Interviewer: How does the starting design, a 67-residue minibinder, sit on its target, the Activator of Hsp90 ATPase homologue 1/2-like C-terminal domain-containing protein from Sphingobacterium?

Target: MKHKDQPVKKLVSVILVEKQLADVWKYWNDADAIMQWNIPFDDWHCPAAGIDFREGGMFNFRMEQKNSREGFDYVGVYDEIIWMESIESNSGGRKCIVEFQAIDNNTIIRETFDPDPFTSLDLQQSFTDGVLLSFKKFIENKSL

Starting binder: RRASRRTVRIQKRIIRKLLAESGNENAEEILEEAERRIEEAAEAGASEEELVLVLANVLAWIEENTQ

The predicted pose of the binder on its target:
Amino acid sequence: MKHKDQPVKKLVSVILVEKQLADVWKYWNDADAIMQWNIPFDDWHCPAAGIDFREGGMFNFRMEQKNSREGFDYVGVYDEIIWMESIESNSGGRKCIVEFQAIDNNTIIRETFDPDPFTSLDLQQSFTDGVLLSFKKFIENKSL
Amino acid sequence: RRASRRTVRIQKRIIRKLLAESGNENAEEILEEAERRIEEAAEAGASEEELVLVLANVLAWIEENTQ
């Protein structure tokens, strides 16, 4: 124990998406798209997503393993939305910040979050990395 | 399938631009290490998808080392 409260160690996941920021922002915050890309591992899916995309609005994502009803609801509140820059949310007292940075015609997405204390850090890191990779595959395959 | 040299060049360019925009006083040392990791993976025969993951790890490492 330290003399002062140490900030909870945060996990960081980053990915380069080869699409412009406007497209990334649109599909990151679209409920129908979320159901298609919010996939951490090949044997998972997101069968339901609801969002009220405004500061103070709530979101709910149902995450399930395929061929089973095993899963969980990820529920939270949007605390701050800076248009096309960042989204801060809170789920059960744990903060998540997603930042979007345009670089050339690409976007860097950086997700920084407070880990759940009851799940291994490695699993949470893999889950988040998998979702970001799935988003990248989703949006880059939507090329017209 | 082994990733193309174009992919490696694009990844290095993105990292260089990211670090140049950061203003970090250690940017040169960070860039050299980041590029070394990408080159090492490419020389080991990494596929395009494997280099995507290598870049993701490098970007996360950069974030941790620019705080």

Designer: Helix 1 lays I14, K17 and L18 over target strand residues L16, I103 and I108, while R13 and K17 pair with target D104. Helix 3 covers target V12, V14, L16, L133 and K136, flanked by salt bridges. These structures and all effects on binding are computed predictions, not laboratory measurements. Each round modifies the template, the best design so far.

Interviewer: What does I14H/K17H do?

Designer: I14 touches target L16 and I103; K17 touches target I103 and D104. The predicted effect is strongly negative, leaving no reliable pose. Histidines probably replace hydrophobic packing and positive charge poorly.

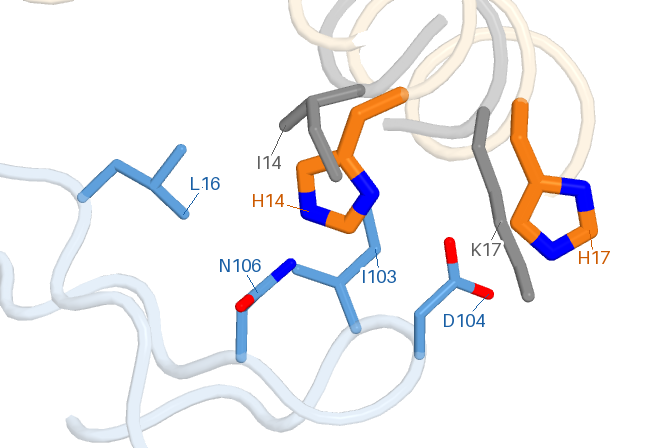
I14H/K17H near target L16, I103 and D104, with old side chains gray, new ones orange and target residues blue. Only one of the repeated predictions is pictured each time, with dashes for its possible hydrogen bonds; some don't hold up in repeat predictions, and the text doesn't count them.

Interviewer: And K17Y alone?

Designer: Replacing that lysine, which bridges to target D104, is predicted to be very harmful. The binder's placement becomes uncertain, plausibly because tyrosine lacks the charge.

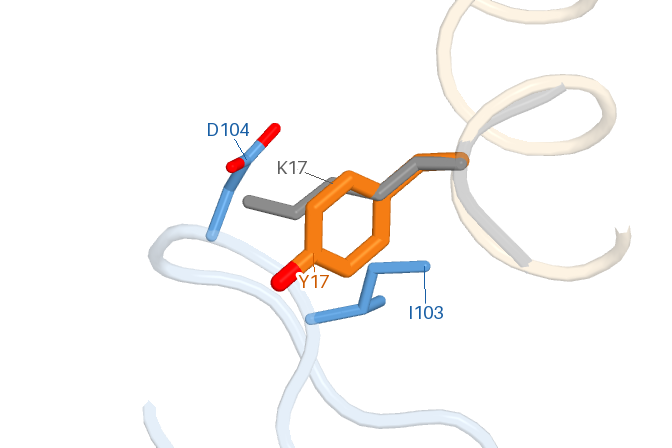
K17Y beside target I103 and D104.

Interviewer: K17 also leans on target I103. What about K17I?

Designer: The modelled interface deteriorates sharply, again without a dependable pose. Hydrophobicity apparently cannot replace the salt bridge.

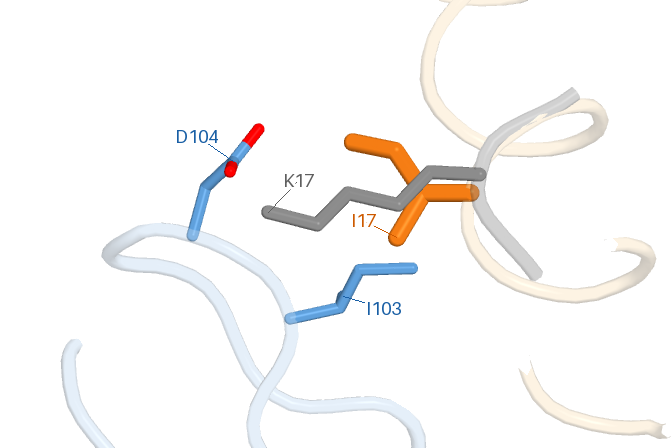
K17I beside target I103 and D104.

Interviewer: What happens with A60R, on helix 3?

Designer: Alanine only grazes target V12 and V14. The modelled interaction gets stronger, and this becomes the template. Arginine lies against target V12 and Q125 and pairs with D129, so reach and charge probably both contribute.

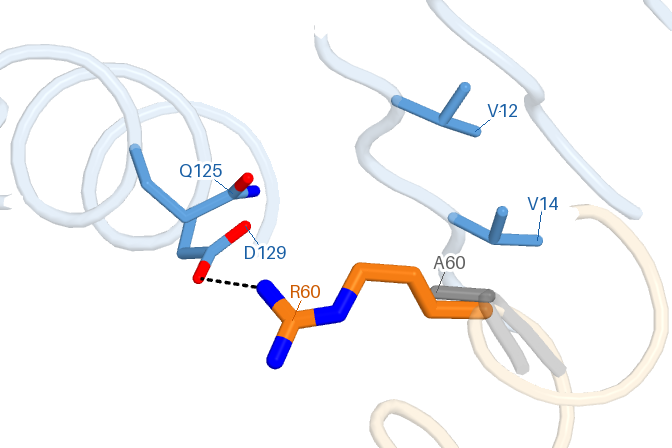
A60R among target V12, V14, Q125 and D129.

Interviewer: And K17W/R60H?

Designer: The old residues form salt bridges with target D104 and D129. The predicted effect is severely negative, with no trustworthy placement. Losing both charge pairs is a likely cause.

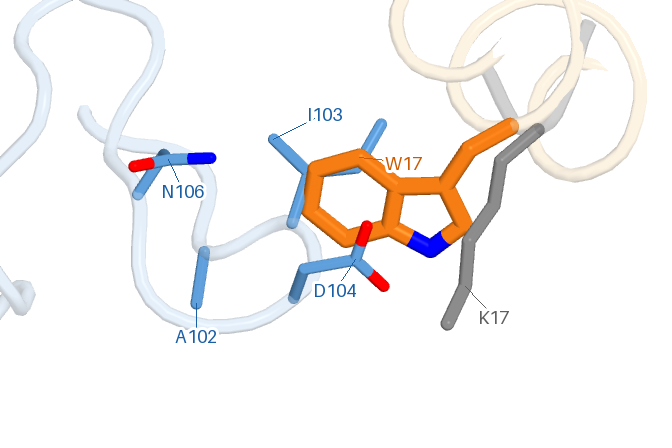
K17W near target I103 and D104.

Interviewer: How does I14L/E63D fare?

Designer: I14 rests on target L16 and I103. E63 touches target V12 and pairs with R110, close to the target's like-charged E99. The modelled interaction gets weaker. Leucine keeps both partners, while aspartate keeps only the salt bridge. Altered packing at either position could be responsible.

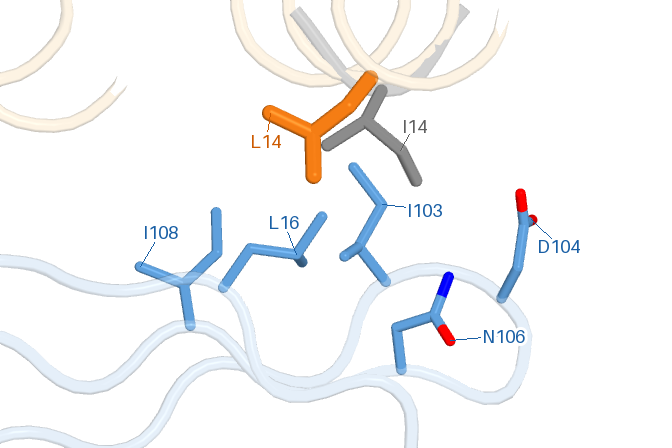
I14L near target L16, I103 and I108.

Interviewer: What about L18K/E63Q?

Designer: L18 contacts target I108, and E63 pairs with target R110. The combination is predicted to be very harmful, and no clear pose emerges. Placing a charge on a hydrophobic patch while removing a salt bridge may explain it.

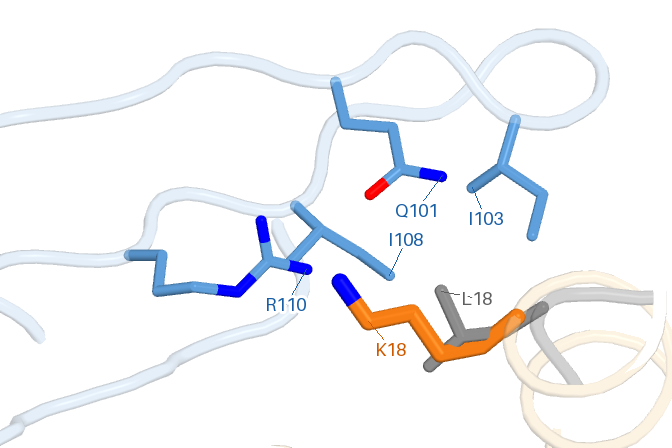
L18K near target I103, I108 and R110.

Interviewer: And L59K?

Designer: L59 covers target V14. The modelled interface deteriorates greatly, leaving the pose unresolved. Burying lysine's charge against valine is probably too costly.

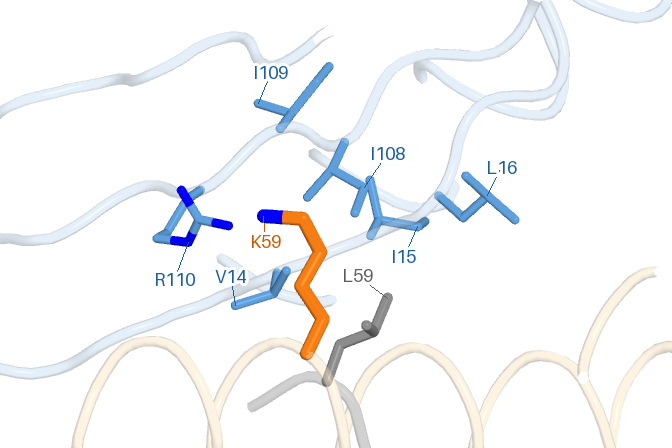
L59K near target V14, I108 and R110.

Interviewer: What comes of I14S/L53Y?

Designer: I14 sits against target L16 and I103, while L53 now just brushes target L133. The predicted effect is strongly negative, without a credible pose. Serine probably sacrifices hydrophobic packing, though tyrosine's bulk could also matter.

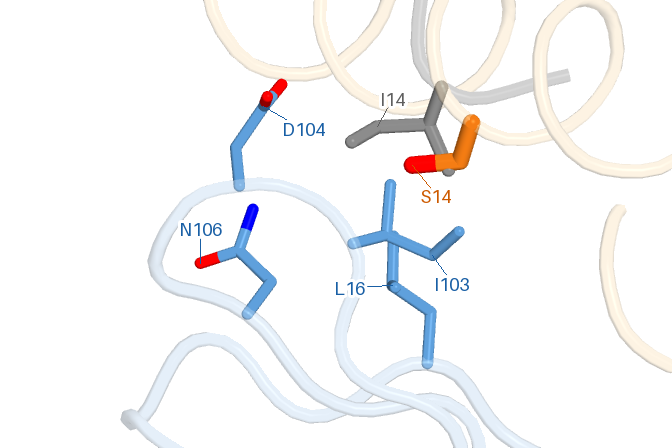
I14S near target L16 and I103.

Interviewer: And L18I/E63Q?

Designer: L18 meets target I108; E63 meets target V12 and R110. The modelled interaction gets weaker. Those partners remain, but glutamine offers target R110 a hydrogen bond in place of a salt bridge. That exchange, or isoleucine's different branching, may be the cost.

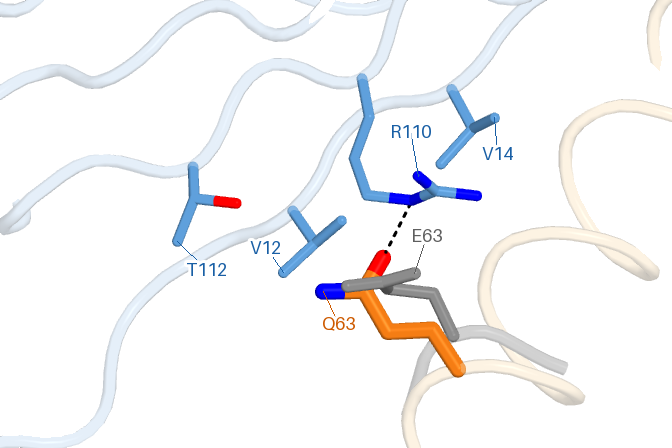
E63Q near target V12 and R110.

Interviewer: What does K17W/L55W/E63W do?

Designer: K17 and E63 pair with target D104 and R110, and L55 touches target L16. This is predicted to be highly harmful, and the binder has no reliable placement. Lost charges and three bulky rings are plausible causes.

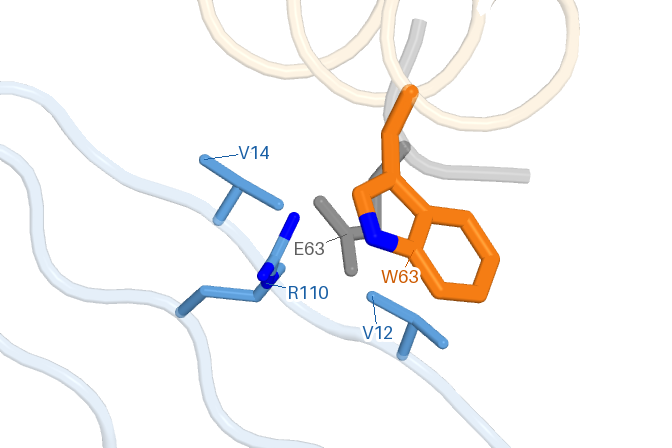
E63W near target V12, V14 and R110.

Interviewer: How about I14V/L59I/R60G?

Designer: I14 contacts target L16 and I103, L59 target V14, and R60 target V12, Q125 and D129. The modelled interface deteriorates. Valine adds target I108, but isoleucine only skims the surface and glycine holds no lasting contact. Those losses seem to outweigh new contacts from R6 and I10 to target E18, and from E49 to target L133.

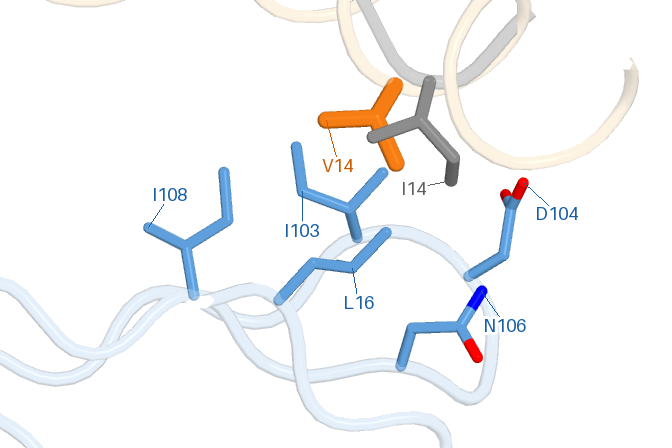
I14V near target L16, I103 and I108.

Interviewer: And L55F/E63D?

Designer: L55 lies on target L16; E63 touches target V12 and R110, near E99. The modelled interaction gets much stronger, and both substitutions enter the template. Phenylalanine stays on target L16, perhaps covering it better. Aspartate packs and pairs with target R110, no longer close to E99. Binder L18, E49 and V52 gain target I103, L133 and I15 respectively, while R60 loses target Q125. Neither substitution is isolated, and E63D also appeared in an unfavorable pair, so the credit stays shared.

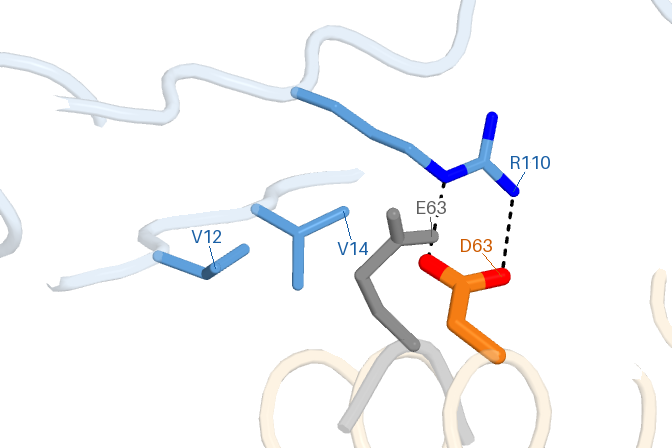
E63D near target V12, V14 and R110.

Interviewer: What happens with I10L/V52T/A56S?

Designer: I10 now touches target E18, V52 touches target I15 and K136, and A56 hardly reaches target V14. The predicted effect is positive, so all three join the template. Leucine and threonine keep the same partners, while serine hydrogen-bonds to the backbone of target V14. That bond is a plausible explanation, though the three effects cannot be separated.

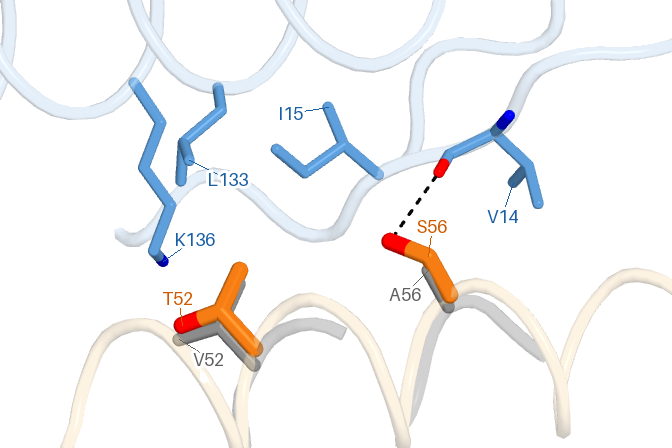
V52T/A56S near target V14, I15, L133 and K136.

Interviewer: And R6K?

Designer: R6 forms a salt bridge with target E18. The substitution is predicted to be harmless, with no real gain, so the template keeps arginine. Lysine makes no persistent contact, suggesting that this bridge contributes little.

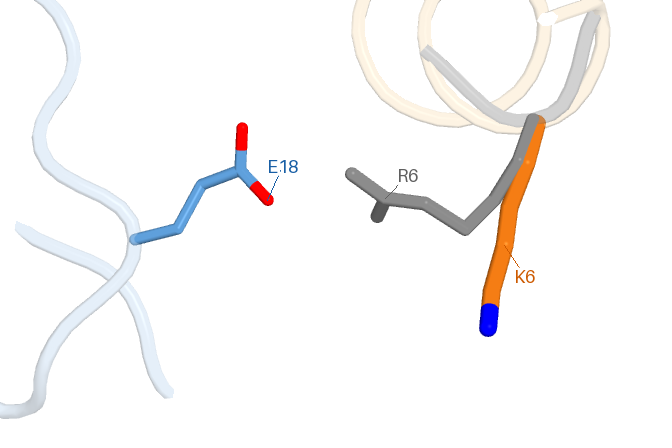
R6K beside target E18.

Interviewer: What about L18Y/S56F?

Designer: L18 rests on target I103 and I108, and S56 bonds to the backbone of target V14. The modelled interface deteriorates severely. Tyrosine adds target Q101 and a hydrogen bond to R110; phenylalanine spreads over target V14, I15, D129 and L133. Further contacts appear elsewhere, so the contacts alone do not readily explain the result. However, serine's bond disappears, as do the salt bridges from R6 to target E18 and E49 to target K137. The rings may push the binder out of position.

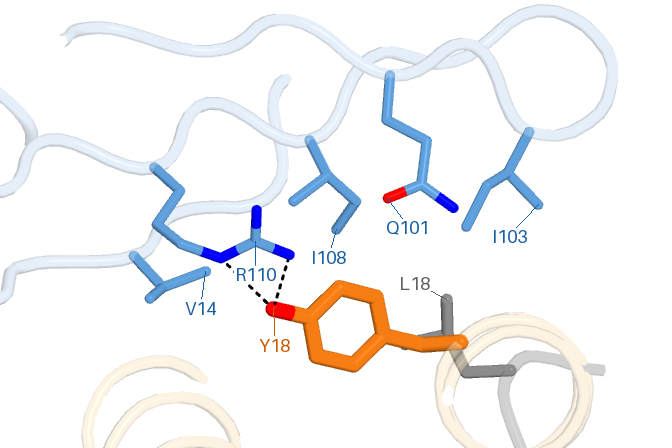
L18Y near target Q101, I103, I108 and R110.

Interviewer: Which design comes out best overall?

Designer: The one carrying I10L/V52T/L55F/A56S/A60R/E63D, whose modelled interface is confidently placed and greatly improved over the start.

Its sequence: RRASRRTVRLQKRIIRKLLAESGNENAEEILEEAERRIEEAAEAGASEEELTLVFSNVLRWIDENTQ

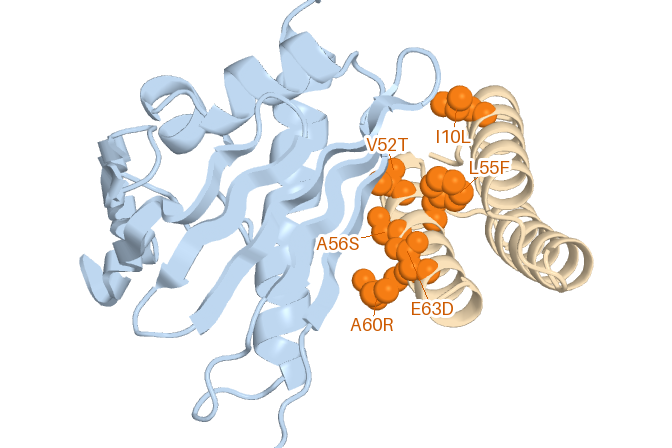
The whole final complex, with the target pale blue, the binder pale orange and side chains that differ from the start as orange spheres.

Interviewer: What does this target want from a binder?

Designer: The predictions favor a hydrophobic center bordered by complementary charges. Binder I14, L18, F55 and L59 cover target V14, L16, I103 and I108. Around them, positive K17 and R60 meet target D104 and D129, while negative E49 and D63 meet target K137 and R110. A small hydroxyl side chain at binder position 56 can reach the target's backbone.

Single substitutions give the clearest guidance: keep lysine at 17, prefer arginine to alanine at 60, and avoid lysine at 59. The combined substitutions argue more tentatively against polar residues at 14, a charge at 18, a neutral residue at 63, and large rings at 18 and 56 together, even when they add contacts.